Variants of a minibinder against a response regulatory domain

A lysine projected from a loop of the target, a response regulatory domain-containing protein from Alphaproteobacteria, and together with a nearby arginine it gave one edge of the binding site a positive charge. Beside them, two helices offered a partly hydrophobic surface to a helical minibinder of 85 residues.

Target sequence: MAVDYSKLSILIVEDDTFTRGLIRKVLKEIGVRSISESSNGKDGLMEVVRTRPDIVFCDIHMAPMNGKQFLQGVRGIKVKDVDKTPVIFLTGDADLSTVRFAKEHNVNGYLVKPISLAKLRDSIDAVVSSNVGMTQWLT

Starting binder: SEELKKKAKEKGEEFHKQLQKFLDERDAGDKPVSEETKASLKKAAIEHAEAEQEVAEALGGETEEAFIANILKEVALKLIEEANQ

Co-folded model of the target and the binder:
Amino acid sequence: MAVDYSKLSILIVEDDTFTRGLIRKVLKEIGVRSISESSNGKDGLMEVVRTRPDIVFCDIHMAPMNGKQFLQGVRGIKVKDVDKTPVIFLTGDADLSTVRFAKEHNVNGYLVKPISLAKLRDSIDAVVSSNVGMTQWLT
Amino acid sequence: SEELKKKAKEKGEEFHKQLQKFLDERDAGDKPVSEETKASLKKAAIEHAEAEQEVAEALGGETEEAFIANILKEVALKLIEEANQ
Repeated sequence: MAVDYSKLSILIVEDDTFTRGLIRKVLKEIGVRSISESSNGKDGLMEVVRTRPDIVFCDIHMAPMNGKQFLQGVRGIKVKDVDKTPVIFLTGDADLSTVRFAKEHNVNGYLVKPISLAKLRDSIDAVVSSNVGMTQWLT
Repeated sequence: SEELKKKAKEKGEEFHKQLQKFLDERDAGDKPVSEETKASLKKAAIEHAEAEQEVAEALGGETEEAFIANILKEVALKLIEEANQ
């Protein structure tokens, strides 16, 4: 089955303007039409509640609210399935503590920077295929 | 104390109930979110954050729960502000 990217709503939470813009451009190239952006975890959390995106890409290393705190916020909001929102971490490296945290908090994946079209597409495909309730996003 | 934690849990449950009601009214889209629903959400958000802060103070500092409750309060207030426009 192939993903219909044009029907996905994706939120990017990333404090680096260049990296955030690059991810937005690559998602557009993949075919995602609905892309929202936040430059920090707090604004990202507000956006998750406001718009309920299908997938969030979130940088781990942000301030004042880092990606781990952002994820805890999402998992703590028990309305409209917000707590089940798929979250994919963006990281400069992956270490054992980050991997363990991700498993304990049901992170849906993570990408090691630098970001590429193939990495973004593969992570989206993996999330969509593992989320039974997202069959409407398949062609 | 366990009494404070129980109070904070109850306030969190009430907050989520009022947030659900607010979002249901907004998503229905047939009329503005009622003033009663906005007021109830605001009250619940403030009370939740205050209750979690009381737990944090009893534990001698900061907790993740209090930090998140304050953020959720700010989200609720922003949603209400947007509904007023």

That lysine, target Lys80, formed salt bridges with Asp24 and Asp27 on the binder's first helix, and Asp27 also reached target Arg52. From the same helix, His16, Leu19 and Gln20 rested against target Val79. The binder's third helix covered target Leu45, Met46, Val49 and Met65, while its Glu74 and Glu82 paired with target Lys42 and Arg50, respectively.

Every gain, loss and unchanged result described here was a computational estimate, and the structures were likewise modelled rather than measured. Each variant was built from, and compared with, the best design up to that point, called the current lead.

The first variant changed binder aspartate 27 to glutamate, glutamate 64 to asparagine and glutamate 74 to glycine, and was predicted to bind about as well as the start. Glu27 kept the salt bridges to target Arg52 and Lys80 despite its extra length. Asn64 only grazed target Gln72, formerly a hydrogen-bond partner, and Gly74 gave up the salt bridge to target Lys42. The lost contacts seemed dispensable, although the mutations could have offset one another. The start remained the current lead.

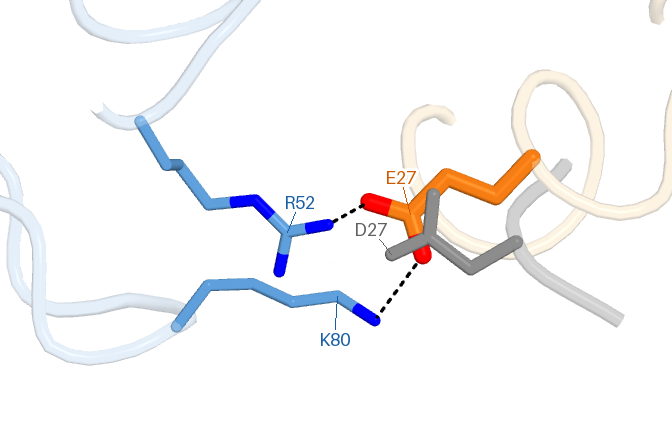
Binder aspartate 27 to glutamate, with the old side chain in gray, the new one in orange, and target Arg52 and Lys80 in blue. The close-ups each come from a single predicted structure, whose polar contacts are dashed; some don't hold up in repeat predictions, and the text doesn't count them.

Mutating binder isoleucine 71 to alanine was predicted to be advantageous. The isoleucine, on the third helix, had pressed against target Lys42, Leu45 and Met65, whereas alanine only brushed the latter two. Binder Leu72 and Val75 now reached target Leu45, although binder Glu64 lost its hydrogen bond to target Gln72. A smaller side chain may have let the helix settle more comfortably. This variant became the current lead.

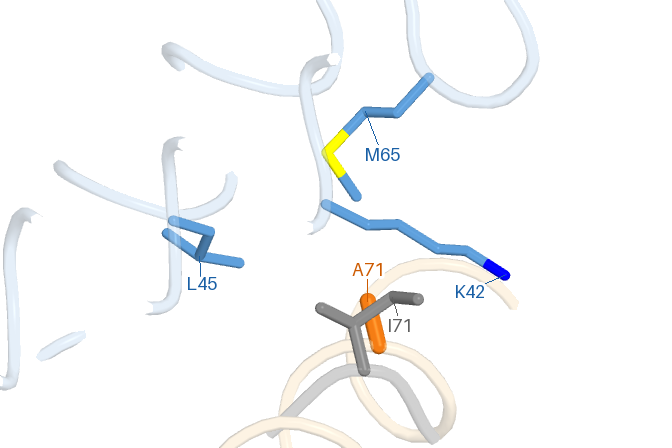
Binder isoleucine 71 to alanine, beside target Lys42, Leu45 and Met65.

With glycine 12 changed to lysine, the binder was predicted to bind better. The glycine, on the first helix, had made no lasting contact, and the lysine lightly touched target Gly76. Elsewhere, binder Leu19 gained contact with target Val49, while binder Val75 left target Leu45. These small shifts hardly explained the result; lysine favors a helix more than glycine does and may have steadied this one. Lys12 was carried forward.

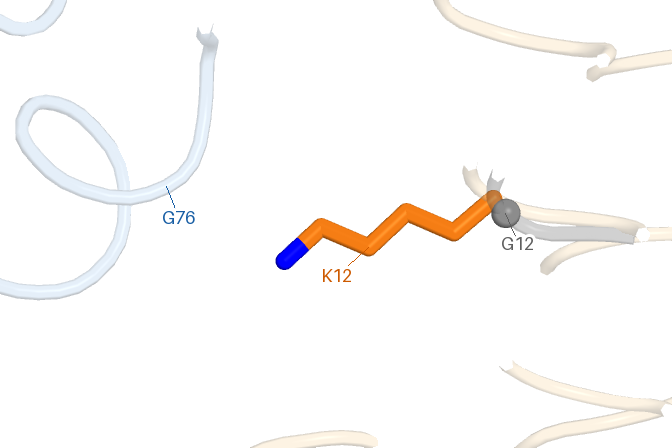
Binder glycine 12 to lysine, near target Gly76.

A variant combining binder aspartate 27 to leucine, glutamate 64 to leucine and glutamate 82 to methionine was predicted to bind far worse and was dropped. Leu27 could not pair with target Arg52 and Lys80, and Met82 merely lay against target Arg50, where there had been a salt bridge. Leu64 traded a hydrogen bond to target Gln69 for contact with Gln72. Removing acids opposite a basic surface was the likely cost, though no single mutation could be blamed.

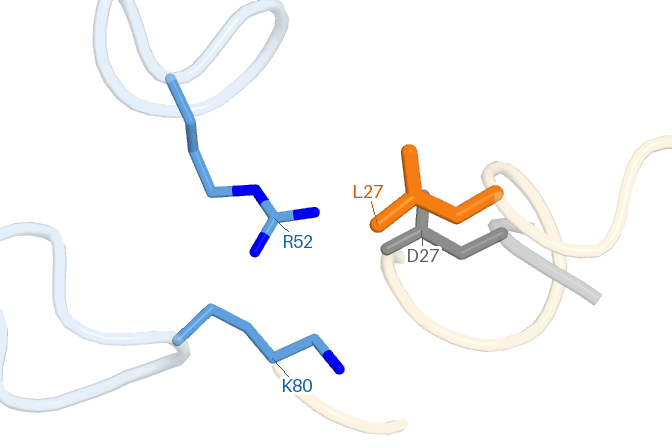
Binder aspartate 27 to leucine, facing target Arg52 and Lys80.

Binder valine 75 to isoleucine was predicted to be tolerated, with no clear change. From the third helix, valine had touched target Met46 and Val49, and isoleucine touched Leu45 and Met46. Both side chains are branched and hydrophobic, and the extra carbon apparently shifted the packing without improving it. The current lead kept its valine.

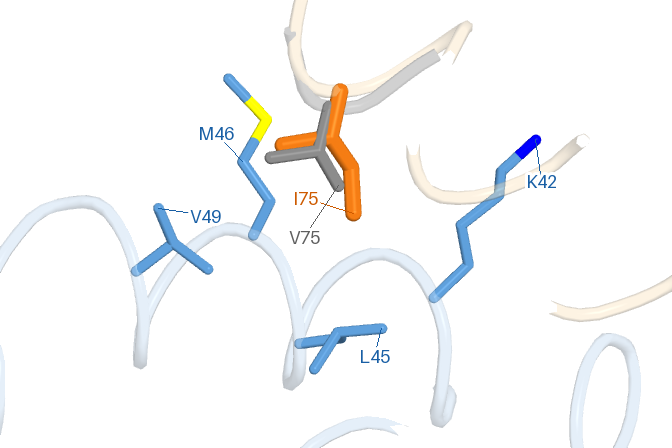
Binder valine 75 to isoleucine, among target Lys42, Leu45, Met46 and Val49.

Changing binder aspartate 24 to glutamine was predicted to be damaging. The aspartate had formed a salt bridge with target Lys80, but the neutral glutamine found no regular partner, and binder Ala71 also lost touch with target Lys42. Because this mutation stood alone, it suggested that the charge pair mattered even with binder Asp27 close by. Asp24 stayed.

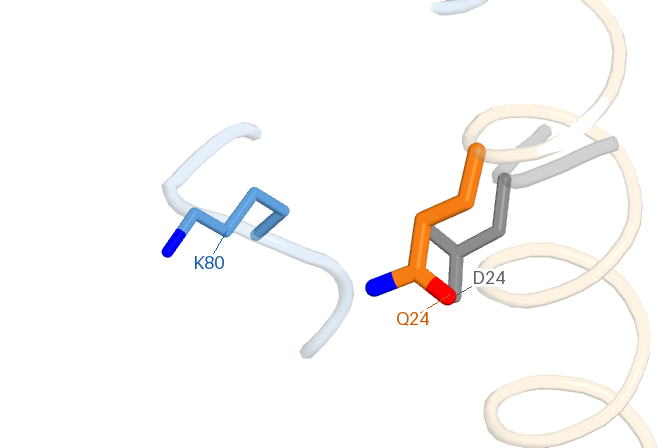
Binder aspartate 24 to glutamine, opposite target Lys80.

When binder valine 75 was mutated to lysine, the design was predicted to bind far worse. No reliable bound arrangement emerged, so the lysine's contacts could not be read. The valine had sat against target Met46 and Val49, and burying a charge among such nonpolar side chains would probably strip it of water with little in return. The current lead was unchanged.

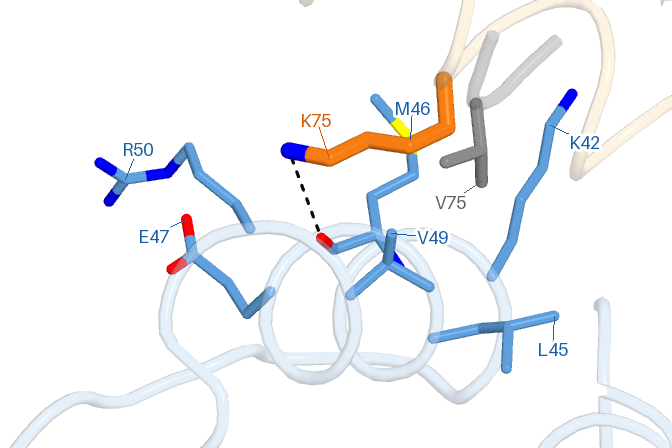
Binder valine 75 to lysine, with target residues including Leu45, Met46 and Val49.

Binder glutamate 54 to alanine was predicted to be neutral. This position lay on the second helix, and neither side chain made a persistent contact with the target, which plausibly explained why losing the charge mattered so little. The mutation was not kept.

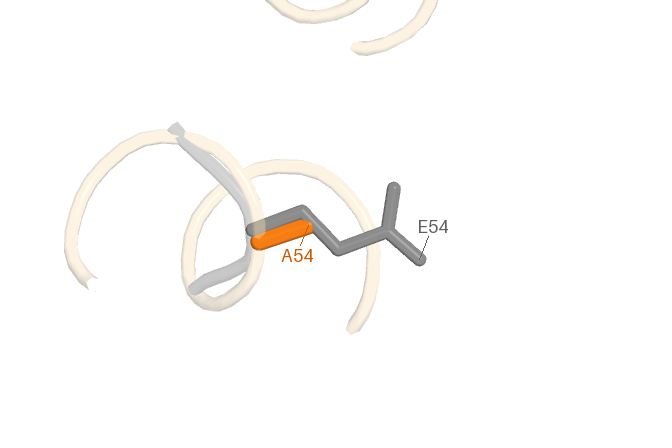
Binder glutamate 54 to alanine, with no target residue near enough to be drawn.

Together, binder leucine 19 to serine, phenylalanine 67 to tryptophan and isoleucine 68 to alanine were predicted to be severely damaging. In the current lead, Leu19 had contacted target Val49 and Val79, Phe67 had covered target Met65 and Gln69, and Ile68 had met target Gln72 and Gly73. The variant could not be placed on the target with confidence and was set aside. Lost hydrophobic packing on two helices, crowding by the larger ring, or both might have been responsible.

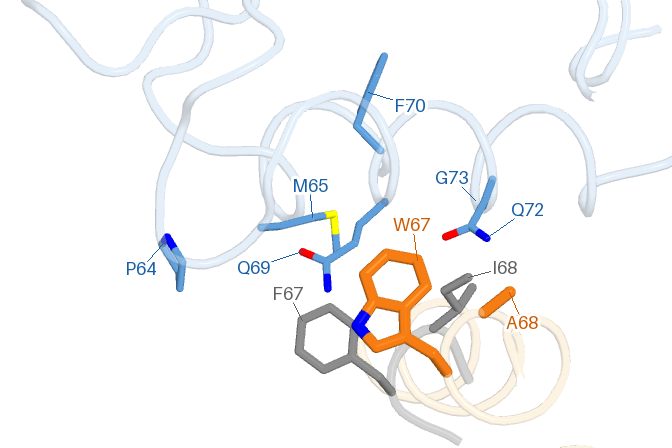
Binder phenylalanine 67 to tryptophan and isoleucine 68 to alanine, near target Met65, Gln69, Gln72 and Gly73.

The next variant carried binder glutamine 20 to tyrosine, leucine 23 to methionine and glutamate 82 to aspartate, and was predicted to bind worse. Tyr20 added target Lys80 to its contact with Val79, and Met23 reached beyond target Lys80 to Val49 and Arg52. However, the shorter Asp82 no longer formed a salt bridge with target Arg50, and binder Asp27 lost its bridge to target Lys80. Added packing seemingly did not repay the broken charge pairs, and none of these mutations was retained.

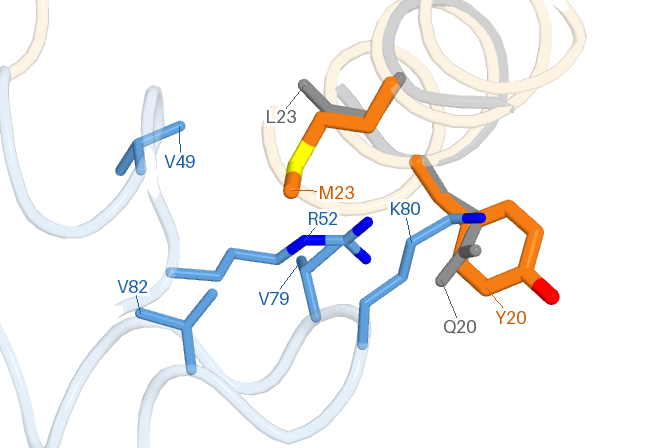
Binder leucine 23 to methionine and glutamine 20 to tyrosine, beside target Val49, Arg52, Val79 and Lys80.

Mutating histidine 16 to asparagine gave a binder that was predicted to bind better. In the current lead, the histidine had hydrogen-bonded to the backbone of target Gly76 and leaned on target Lys78 and Val79. Asparagine preserved these contacts and added a hydrogen bond to the backbone of target Lys78, while binder Lys12 settled against target Gly76. A compact amide, able to donate and accept hydrogen bonds, probably suited the loop's exposed backbone. This variant took over as the current lead.

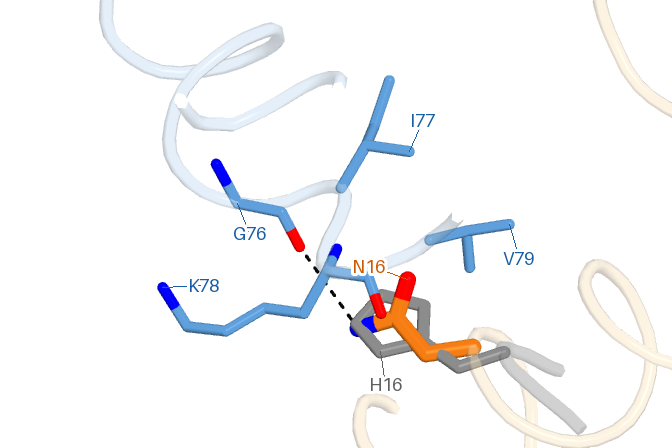
Binder histidine 16 to asparagine, alongside target Gly76, Ile77, Lys78 and Val79.

Binder phenylalanine 67 to serine was predicted to be damaging. The ring had lain across target Met65 and Gln69, which the small, polar serine scarcely reached. Farther along the third helix, Ala71 parted from target Lys42 and Leu72 from target Leu45. The ring thus appeared both to cover nonpolar surface and to help seat the helix, and it remained in place.

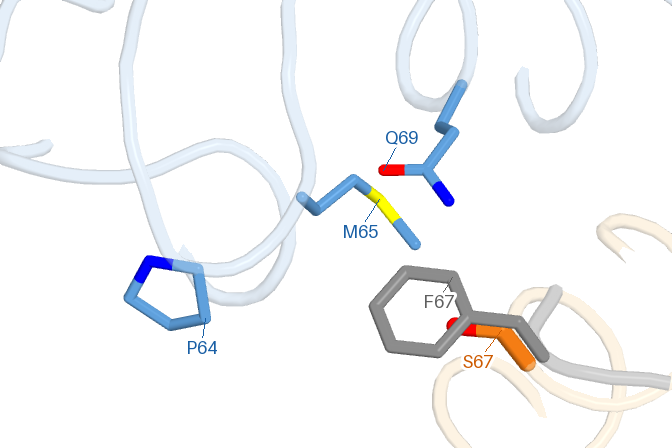
Binder phenylalanine 67 to serine, next to target Pro64, Met65 and Gln69.

With aspartate 24 changed to valine, glutamate 64 to methionine and isoleucine 68 to asparagine, the binder was predicted to bind much worse. The old side chains had supplied, in turn, a salt bridge to target Lys80, a hydrogen bond to target Gln69 and packing against target Gln72. The new complex was too uncertain to interpret. Losing Asp24 had been unfavorable on its own and may have contributed here. The current lead stood.

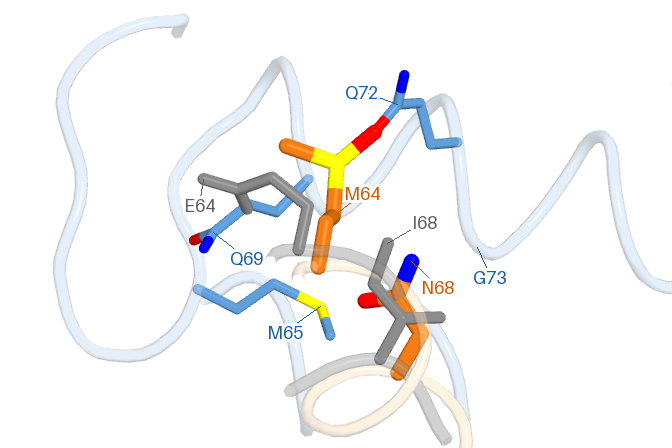
Binder isoleucine 68 to asparagine and glutamate 64 to methionine, near target Met65, Gln69, Gln72 and Gly73.

The combination of binder arginine 26 to lysine, glutamate 64 to aspartate and valine 75 to isoleucine was predicted to be advantageous. Arg26 had held its positive charge near target Arg52, whereas Lys26 stayed largely clear of the target. Asp64 kept the hydrogen bond to target Gln69, and Ile75 contacted target Leu45 and Met46 but not Val49, which valine had also reached. Reduced repulsion was a plausible reason, since Ile75 alone had been neutral earlier, but the contributions were not separated. All three mutations entered the current lead.

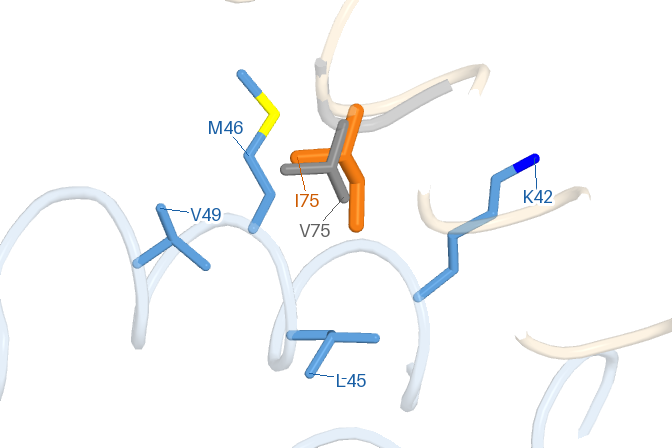
Binder valine 75 to isoleucine, shown with target Lys42, Leu45, Met46 and Val49.

A variant with binder asparagine 16 to glutamate, glutamine 20 to tryptophan and isoleucine 75 to phenylalanine was predicted to bind far worse. Glu16, whose charged side chain cannot donate a hydrogen bond, kept the backbone bond to target Lys78 but lost that to Gly76. Trp20 spread from target Val79 onto Lys80, which lost its contacts with binder Leu23 and Asp27. Phe75 exchanged target Leu45 for Val49. The missing donor and the added bulk could each have hurt, and the variant was discarded.

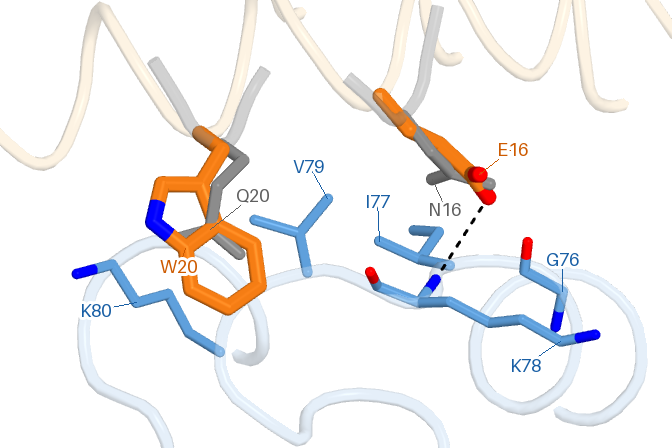
Binder asparagine 16 to glutamate and glutamine 20 to tryptophan, along target Gly76 through Lys80.

Changing binder phenylalanine 67 to proline was predicted to be damaging. Phenylalanine had covered target Pro64, Met65 and Gln69, while proline only skimmed the latter two. Proline can also distort a helix, but the similar result with serine pointed to loss of the ring as a shared cause. Phe67 was retained.

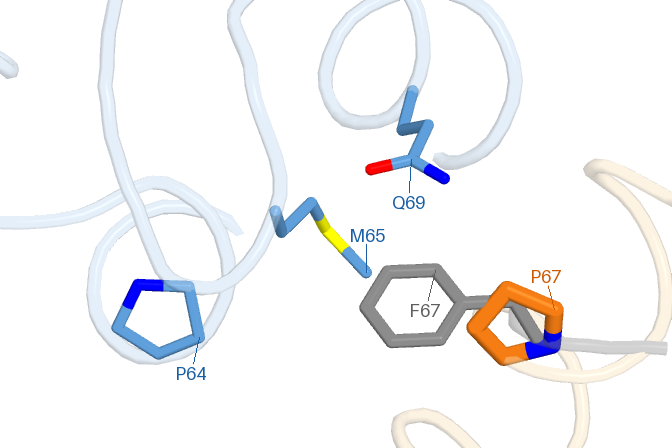
Binder phenylalanine 67 to proline, beside target Pro64, Met65 and Gln69.

The best design overall therefore differed from the start at Lys12, Asn16, Lys26, Asp64, Ala71 and Ile75. It was predicted to bind far better than the start, with a confidently modelled interface.

Final binder: SEELKKKAKEKKEEFNKQLQKFLDEKDAGDKPVSEETKASLKKAAIEHAEAEQEVAEALGGETDEAFIANALKEIALKLIEEANQ

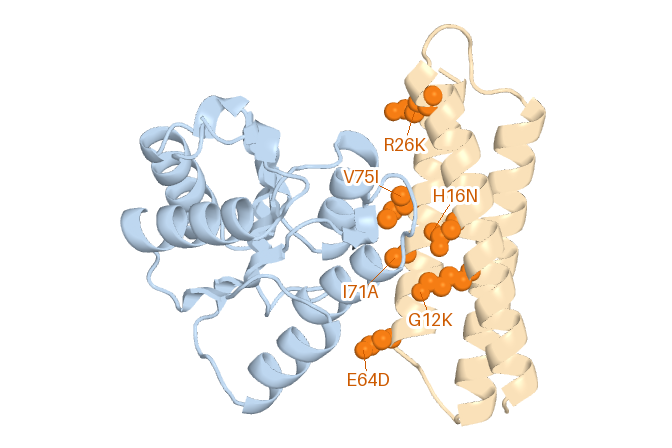
The whole final complex, with the target in pale blue, the binder in pale orange and the side chains that differ from the start as orange spheres.

Against this target, the predictions favored a hydrophobic center bordered by acids. On the binder's first helix, that meant acids at positions 24 and 27 for target Lys80 and Arg52, and asparagine at 16 for the backbone of target Gly76 and Lys78. Binder Leu19, Gln20 and Leu23 packed around target Val79 and Lys80. Lysine was preferred to glycine at binder position 12, and keeping the positive charge at 26 away from target Arg52 may have helped.

On the third helix, the predictions favored phenylalanine at 67 over target Met65, a small alanine at 71, and valine or isoleucine at 75 against target Met46 and its neighbors, with binder Ile68 and Leu72 completing the packing. Binder Glu82 reached target Arg50 where aspartate fell short, although it was changed only alongside other mutations. Binder position 64 accepted several polar residues, and the acid at 74 appeared dispensable. The clearest things to avoid in the binder were a neutral replacement for Asp24, a lysine at 75, and a small residue at 67. Large aromatics at 20 and the removal of hydrophobic bulk at 19 or 68 also appeared only in variants predicted to bind worse, though never on their own.